# Tuning a minibinder against a Lin0512 family protein

The target was a Lin0512 family protein, possibly a single domain of it, and the binder was a helical miniprotein of 92 residues.

Target sequence: MTVIFIELGMGVDLHGQDATVAAKRACRDAIQENSMPGLRSILPGNTLDNMKVRVKLGVPVPAEQVDIEEVKKSFPYGQVEVEIVPGGLICSSGVVLPDKGDKNDEVIIVNAAVEVGY

Starting binder: GESLLQAFKRITIEQFEEFQEAEDKGDDNYKSEAKDLRDEMIRKGRKLVEEEGDGEDAKRLEKLLERVRNRSLQAAAVIVLVADEELREENQ

Backbone model:
């Protein structure tokens, strides 16, 4: 893969239950930090179909708790590959808000490194 | 009872969740509002300090507010949510 850019992102699930939500937010954070407008015009054939996306996710829970296909939906174009490695954080806040769906006081933090290229 | 720090963590969750919901919906202007949401979070925290007065809990919260005043909304939120260990260490 010829890499055009690499971006880093962080995603947080405040309610401690959904590593997939945290992962999706990390991916969105990473690609919304991208300051390279006109990405299509720098790809071969001026088409997003030739774009490759490799995502490395640092996740603080077992990898099977992350729905990889749902995470891939954060990238509407290109060929997306997702790799999950140990990482991220679980933090105990001491605050439980049952009305917001909390089952415990944990906050899940996921880190993403996103490589975009062809 | 809810401590002063717990009340501020609740406020922080409310402000940061508002940002996250806008981000999840794909609102294009949500990033421009992040500073306003962080500033509102801090304003509400300072109001808690004013209402508490000059007790030790108010002093600890004021120190926390100074740590986050120049951070992004996401960084500020995370710092507040994990702050309990630092506040306890300073009090012992």
């Amino acid at each position: 893969m010829t890499v055009i850019f690499i971006e880093l992102g962080m995603g947080v699930d405040l309610h401690g239950q959904d590593a997939t939500v945290a992962a999706k937010r990390a991916c969105r954070d990473a690609i919304q930090e991208n300051s390279m407008p006109g990405l299509r015009s720098i790809l071969p054939g001026n088409t997003l179909d030739n774009m490759k996306v490799r995502v490395k996710l640092g996740v603080p829970v077992p990898a099977e708790q992350v729905d990889i296909e749902e995470v891939k939906k954060s990238f509407p174009y290109g060929q997306v590959e997702v790799e999950i490695v140990p990482g991220g954080l679980i933090c105990s806040s001491g605050v439980v808000l049952p009305d917001k769906g909390d089952k415990n006081d944990e906050v899940i933090i996921v880190n993403a490194a996103v490589e975009v290229g062809y | 009872g809810e401590s002063l720090l717990q009340a501020f963590k609740r406020i922080t969750i409310e402000q940061f969740e508002e940002f996250q919901e806008a981000e999840d919906k794909g609102d294009d202007n949500y990033k421009s509002e992040a500073k306003d949401l962080r500033d509102e979070m801090i304003r509400k925290g300072r109001k808690l300090v004013e209402e508490e007065g000059d007790g030790e809990d108010a002093k600890r919260l004021e120190k926390l507010l100074e740590r986050v005043r120049n951070r992004s909304l996401q960084a500020a939120a995370v710092i507040v949510l994990v702050a309990d260990e630092e506040l306890r260490e300073e009090n012992q």

The target site combined strand residues, including Met10, Val12, Cys91 and Ile109, with loops bearing Leu14, His15, Ser93, Val95 and Leu97. Helices supplied the polar Arg25, Arg28, Asp29, Gln32, Glu33 and Lys100. All structures and outcomes here were computed, and none was confirmed by experiment.

## Round 1: Gln20→Asn/Arg69→Ser

In the binder's first helix, Gln20 hydrogen-bonded to the target's Val12 backbone and Arg25. Binder Arg69, in the third helix, had no steady contact. Predicted binding fell after these changes. The complex could not be modelled confidently, so the cause was unclear, and the starting design remained the current lead.

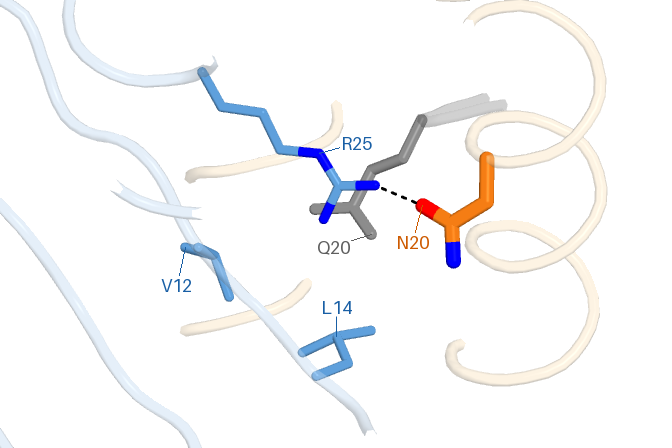
Gln20→Asn near target Val12, Leu14 and Arg25, with the old side chain gray, the new one orange and target residues blue. These views use one predicted model apiece and draw its polar contacts as dashes; the text goes by what most predictions agree on, which may be fewer bonds.

## Round 2: Phe16→Met/Gln20→Asn/Glu23→Val

Along the first helix, Phe16 lay against target Val12 and Leu14, Gln20 bridged target Val12 and Arg25, and Glu23 touched target Arg28. Compared with the current lead, these changes produced tighter predicted binding and were carried forward.

Met16 preserved the hydrophobic contacts. Asn20 kept the backbone bond to Val12 but only rested against Arg25, while Val23 reached both arginines. Binder Tyr30 and Lys31 lost their hydrogen bonds to target Gln32. Valine may have suited the arginines' nonpolar stems, though no change was isolated.

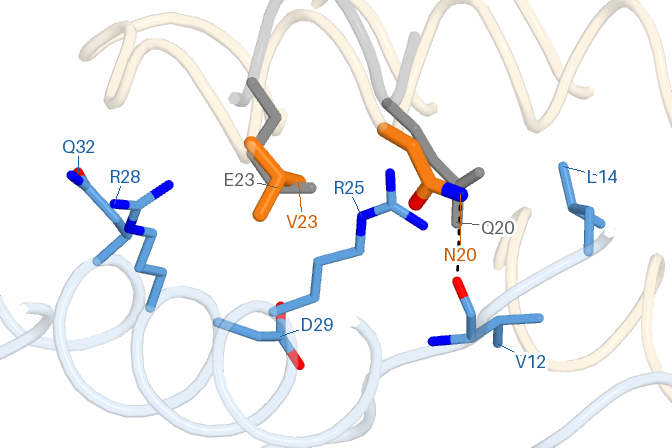
Gln20→Asn/Glu23→Val near target Val12, Arg25 and Arg28.

## Round 3: Val78→Leu/Leu81→Asn

In the fourth helix, Val78 sat on target Met10 and Ile109, and Leu81 on target Ser93. Modelled binding suffered badly, and no reliable placement emerged. Leucine may have crowded the strand surface, or asparagine may have removed useful nonpolar cover.

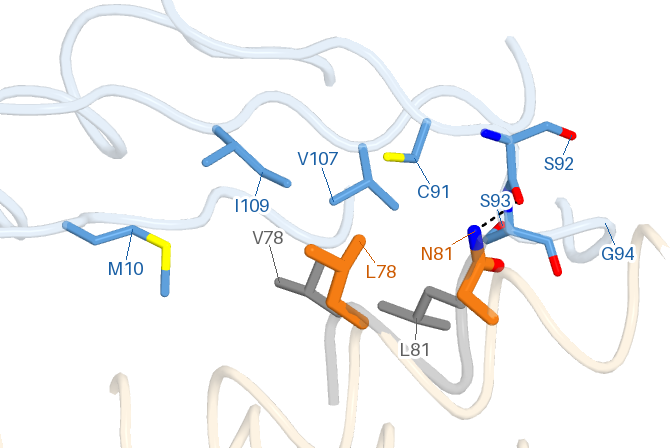
Val78→Leu/Leu81→Asn near target Met10, Ser93 and Ile109.

## Round 4: Val23→Glu/Asp28→Arg

Binder Val23 touched target Arg25 and Arg28, while the binder's loop residue Asp28 had no steady partner. Once these changes were introduced, the design became a weaker binder in the prediction.

Glu23 reached only target Arg28, the new arginine found no lasting contact, and binder Asn20 lost its bond to target Val12. Glutamate formed no salt bridge despite the nearby arginines, suggesting that fit mattered more than charge at position 23.

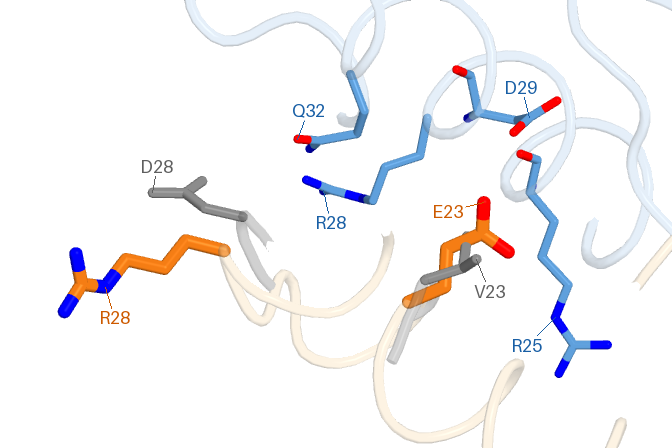
Val23→Glu/Asp28→Arg near target Arg25, Arg28 and Gln32.

## Round 5: Met16→Gln/Glu85→Asp

Met16 covered target Val12 and Leu14, and Glu85, in the fifth helix, grazed target Ser92. Computed binding was reduced after the changes. Gln16 touched the same residues, while Asp85 lost contact. A polar amide was probably a poorer partner for those hydrophobic side chains, although position 85 may have contributed.

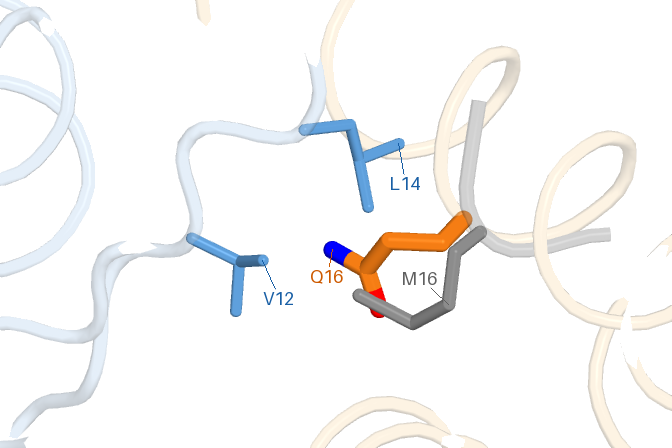
Met16→Gln beside target Val12 and Leu14.

## Round 6: Gln6→Asn/Asp24→Gln

Early in the first helix, Gln6 brushed target Gly94 and Val95. Asp24 formed a salt bridge with target Arg25 and, through its backbone, a hydrogen bond to target Arg28. The pair produced much looser predicted binding than the current lead, with no dependable model of the complex. Removing the charge opposite Arg25 was a plausible cause.

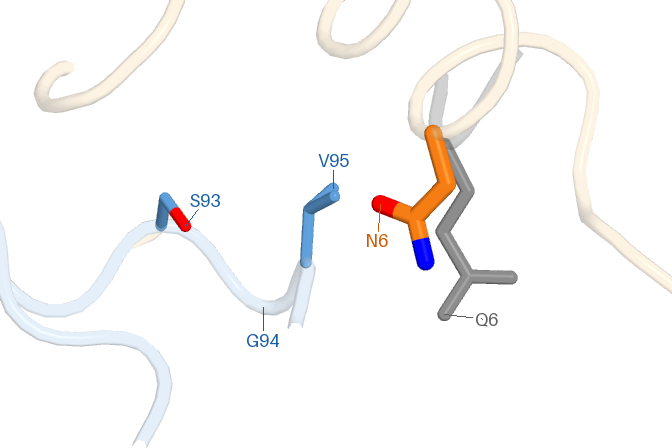
Gln6→Asn near target Ser93, Gly94 and Val95.

## Round 7: Glu17→Asp/Tyr30→Phe

Glu17 touched target Leu14 and hydrogen-bonded to target His15. In the second helix, Tyr30 hydrogen-bonded to target Asp29 and leaned on target Gln32. Predicted binding improved greatly, and this design became the current lead.

Asp17 kept the His15 bond, settled against that residue and formed a salt bridge with target Lys100. Phe30, lacking the hydroxyl, lay against Asp29 and Gln32. Binder Lys31 now reached target Glu33, and binder Gln74 bonded to Asp29. The shorter acid may have been better placed between His15 and Lys100, but the credit could not be divided.

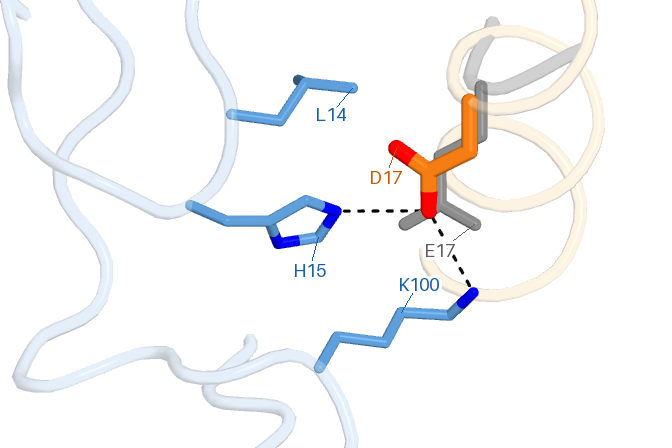
Glu17→Asp near target Leu14, His15 and Lys100.

## Round 8: Asn20→His/Gln74→Tyr

Asn20 hydrogen-bonded to the target's Val12 backbone. Gln74, in the fourth helix, bonded to the target's Met10 backbone and Asp29. With both replaced, the design became a far weaker binder in the model.

His20 touched Val12, Leu14 and Arg25 and bonded to the arginine, while Tyr74 lay against Met10, Val12 and Asp29. Neither kept its bond to the target's backbone, and binder Met16 lost Val12. Broader ring contacts apparently could not replace amides fitted to the strand.

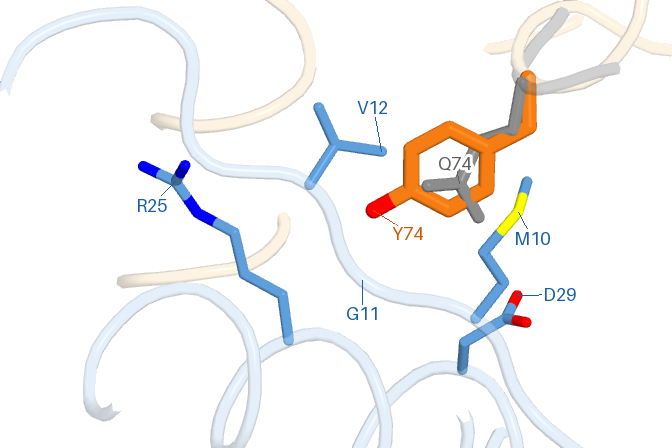
Gln74→Tyr near target Met10, Val12 and Asp29.

## Round 9: Ser32→Glu/Val82→Ala

Binder Ser32, in the second helix, had no steady contact, and Val82, in the fourth, rested on target Cys91. Predicted binding increased, and both changes entered the current lead.

Glu32 also stayed clear of the target, Ala82 only skimmed Cys91, and binder Gln74 lost its bond to target Asp29. These contacts did not explain the gain. Glutamate and alanine both favor helices more than the residues they replaced, which may have helped.

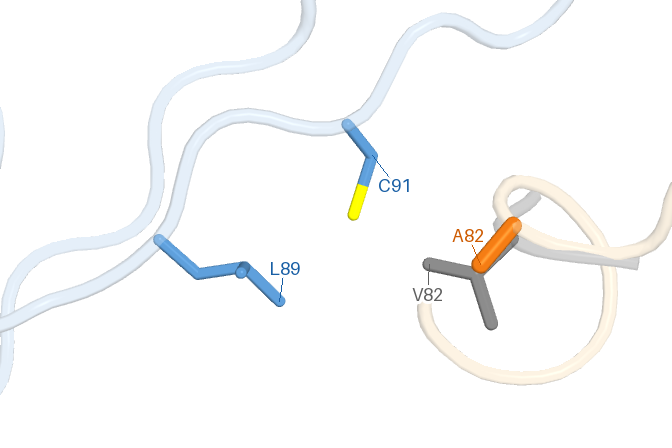
Val82→Ala near target Leu89 and Cys91.

## Round 10: Asp17→Glu/Asp24→Gly

Asp17 engaged target His15 and Lys100, and Asp24 held target Arg25 and Arg28. Against the current lead, the changes produced much looser computed binding.

Glu17 retained its hydrogen bond and salt bridge, but Gly24 had no lasting contact. Binder Val23 slipped off target Arg25, and the backbone of binder Asp28 released target Gln32. Position 24 was the likelier cause, since glycine removed a charge pair and tends to destabilize helices.

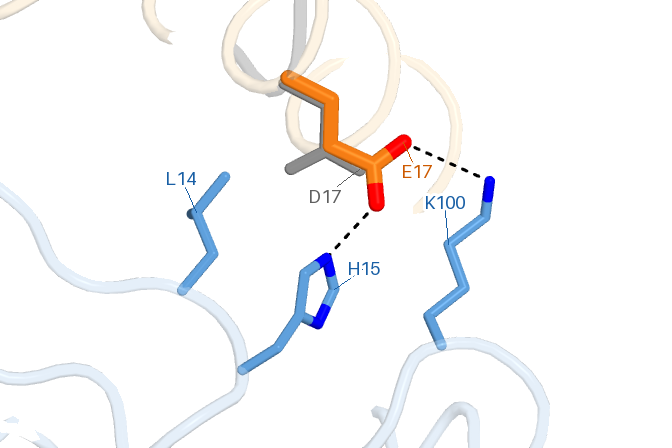
Asp17→Glu near target His15 and Lys100.

## Round 11: Ala22→Leu/Arg69→Ser

Neither Ala22, in the first helix, nor Arg69, in the third, touched the target steadily. Predicted binding was essentially unaffected, and the current lead was kept. Leu22 and Ser69 likewise stayed off the interface, which probably explained the tolerance. Since both changes from round 1 had now appeared harmless in other settings, that loss seemed to depend on context.

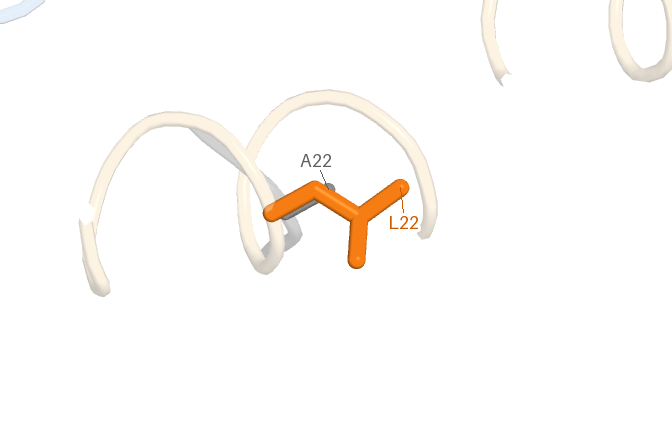
Ala22→Leu, with no target residue close enough to draw.

## Round 12: Phe19→Tyr/Gln74→Leu/Ala83→Leu

Phe19, in the first helix, and the loop residue Ala83 had no steady contacts. Gln74 rested on target Met10 and bonded to its backbone. Once the changes were made, the design was a weaker predicted binder.

Tyr19 grazed target Asp29, and Leu83 stayed out of contact. Leu74 still touched Met10, but its side chain could not hydrogen-bond, a likely source of the loss.

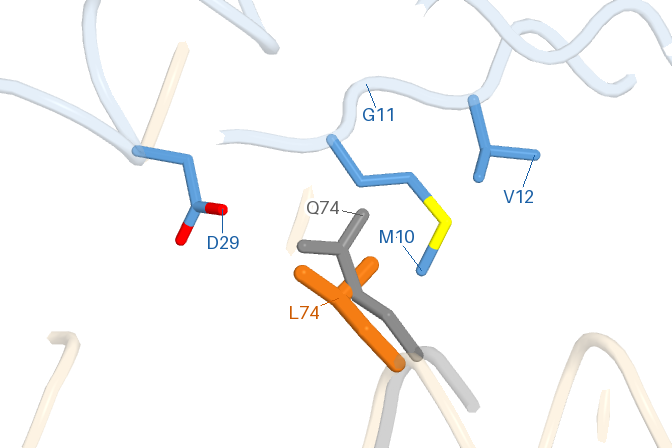
Gln74→Leu near target Met10, Val12 and Asp29.

## Round 13: Phe19→Tyr/Gln74→Leu

The noncontacting Phe19 and the Met10-bonded Gln74 were replaced again, this time with Ala83 left alone. Modelled binding was reduced. Tyr19 and Leu74 made the same contacts as before, so the change at 83 was not needed for the loss. The missing backbone bond remained the leading explanation, with tyrosine not excluded.

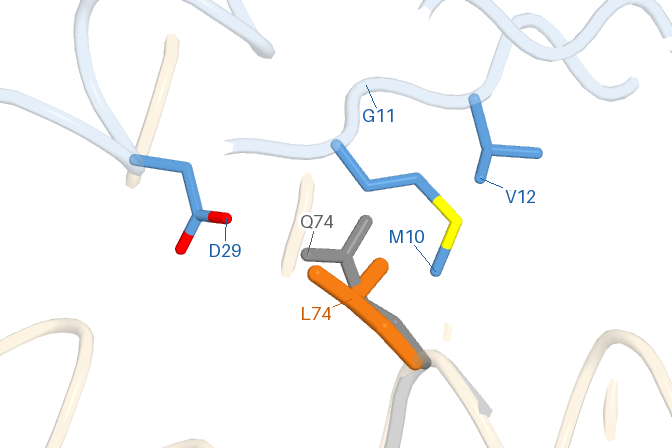
Gln74→Leu beside target Met10, Gly11 and Val12.

## Round 14: Gln74→Leu/Asp84→Thr

Gln74, bonded to target Met10, was changed together with Asp84, a loop residue without a steady partner. This produced far looser predicted binding than the current lead.

Leu74 again lacked the hydrogen bond, and Thr84 made no lasting contact. Binder Lys9 and Ile13 gained contact with target Ser93 while losing Val95 and Leu97, respectively, and binder Asp17 no longer nestled against target His15. A new salt bridge from binder Arg88 to target Asp105 apparently could not offset these shifts.

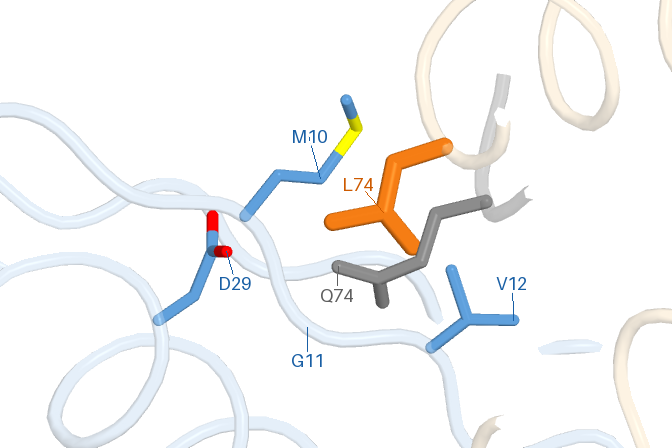
Gln74→Leu with target Met10, Gly11, Val12 and Asp29.

## Round 15: Lys9→Arg/Asp17→Met

Lys9 bonded to the target's Ser93 backbone and lay along Val95, while Asp17 engaged target His15 and Lys100. Computed binding suffered severely.

Arg9 kept the Ser93 bond but left Val95. Met17 touched target Leu14 and Lys100 with neither hydrogen bond nor salt bridge, and binder Ile13 lost target Val95 and Leu97. Both the missing acid and the disturbed loop contacts probably counted.

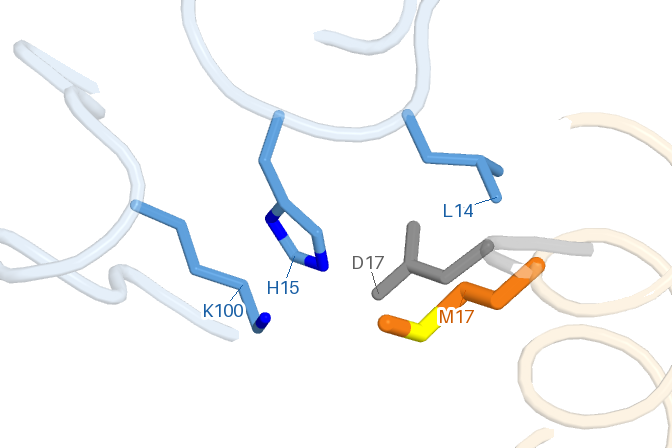
Asp17→Met near target Leu14, His15 and Lys100.

## Round 16: Phe30→Leu/Lys31→Phe/Gln74→Asn

Phe30 and Lys31 both touched target Gln32, Lys31 also formed a salt bridge with target Glu33, and Gln74 bonded to target Met10. With these changes, the binder became weaker in the prediction.

Leu30 kept Gln32, and Asn74 kept the Met10 bond. Phe31 touched Glu33 without pairing its charge, and binder Asp28 lost its backbone bond to Gln32. The lost salt bridge was a reasonable suspect.

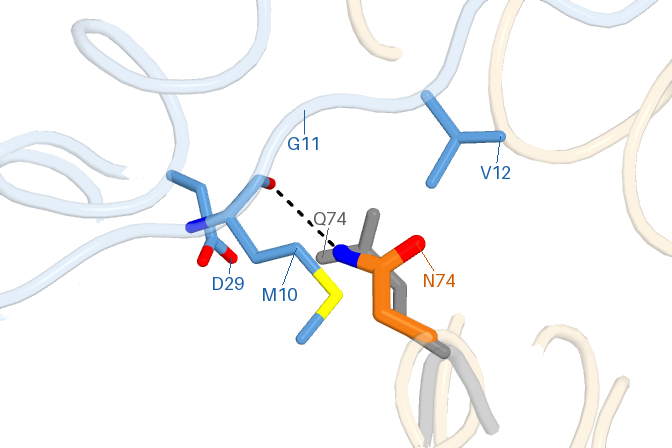
Gln74→Asn near target Met10, Val12 and Asp29.

## Round 17: Asp24→Gln/Lys31→His

Asp24 and Lys31 formed salt bridges with target Arg25 and Glu33, respectively. Predicted binding dropped sharply after their replacement.

Gln24 only brushed target Arg28, and His31 only brushed target Asp29 and Gln32. Binder Asn20, Val23 and Asp28 also lost contacts. The charge pairs probably helped seat the binder along this target helix, so removing them loosened their neighbors too.

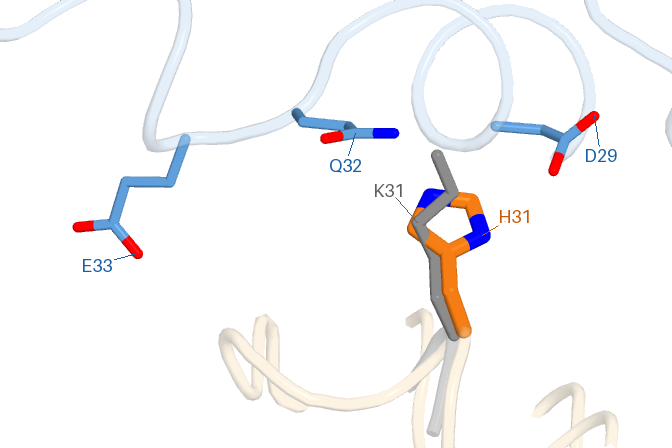
Lys31→His near target Asp29, Gln32 and Glu33.

## Round 18: Val23→Asp/Lys31→Tyr

Val23 lay against target Arg25 and Arg28, and Lys31 against target Gln32 and Glu33. Relative to the current lead, the changes produced much looser predicted binding, and the complex could not be placed with confidence. The result fitted the earlier losses with an acid at 23 or a ring at 31, without separating them.

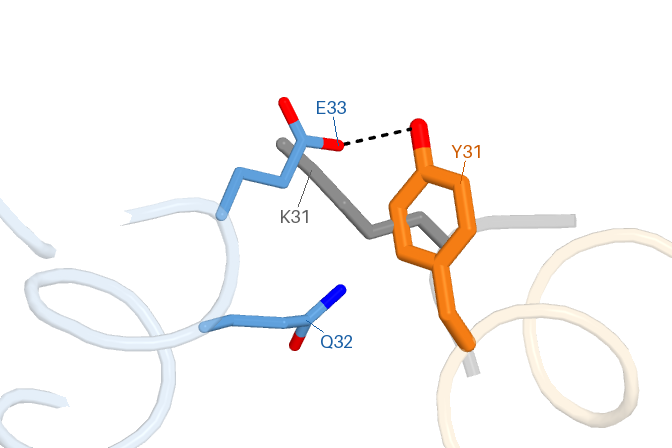
Lys31→Tyr near target Gln32 and Glu33.

## The final design and what the target favored

The best design came from round 9 and carried Phe16→Met/Glu17→Asp/Gln20→Asn/Glu23→Val/Tyr30→Phe/Ser32→Glu/Val82→Ala. Its predicted binding was far better than the start's, and its interface was modelled confidently.

Final binder: GESLLQAFKRITIEQMDEFNEAVDKGDDNFKEEAKDLRDEMIRKGRKLVEEEGDGEDAKRLEKLLERVRNRSLQAAAVIVLAADEELREENQ

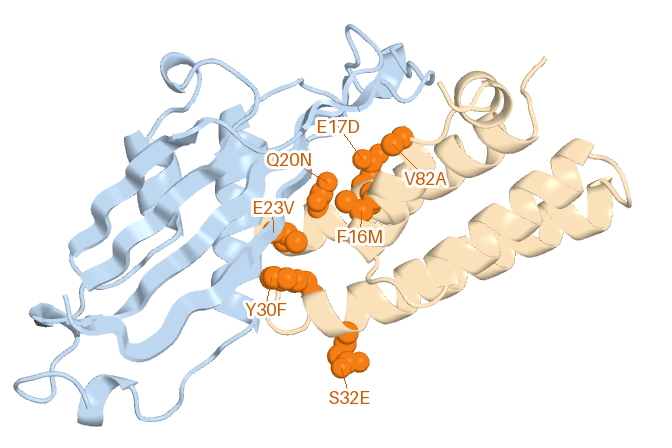
The whole final complex, with the target pale blue, the binder pale orange and side chains that differ from the start as orange spheres.

Because changes came in groups, the preferences at individual positions were inferences. The predictions favored charge at specific places: binder Asp17 at target His15 and Lys100, Asp24 at target Arg25, and Lys31 at target Glu33. They also favored amides able to bond to the target's strand backbone, Asn20 at Val12 and Gln74 at Met10.

Nonpolar binder side chains completed the surface, with Met16 on target Val12, Val23 against the target arginines, Phe30 on target Gln32, Val78 on target Met10 and Ile109, and Leu81 on target Ser93. Binder Lys9 and Ile13 held the target loop from Ser93 to Leu97. A small residue sufficed at binder position 82, and positions 22 and 69 tolerated change.

The predictions argued against neutralizing binder positions 17, 24 or 31, putting an acid at 23 or a polar amide at 16, and trading the amides at 20 and 74 for side chains that gave up the bonds to the target's backbone.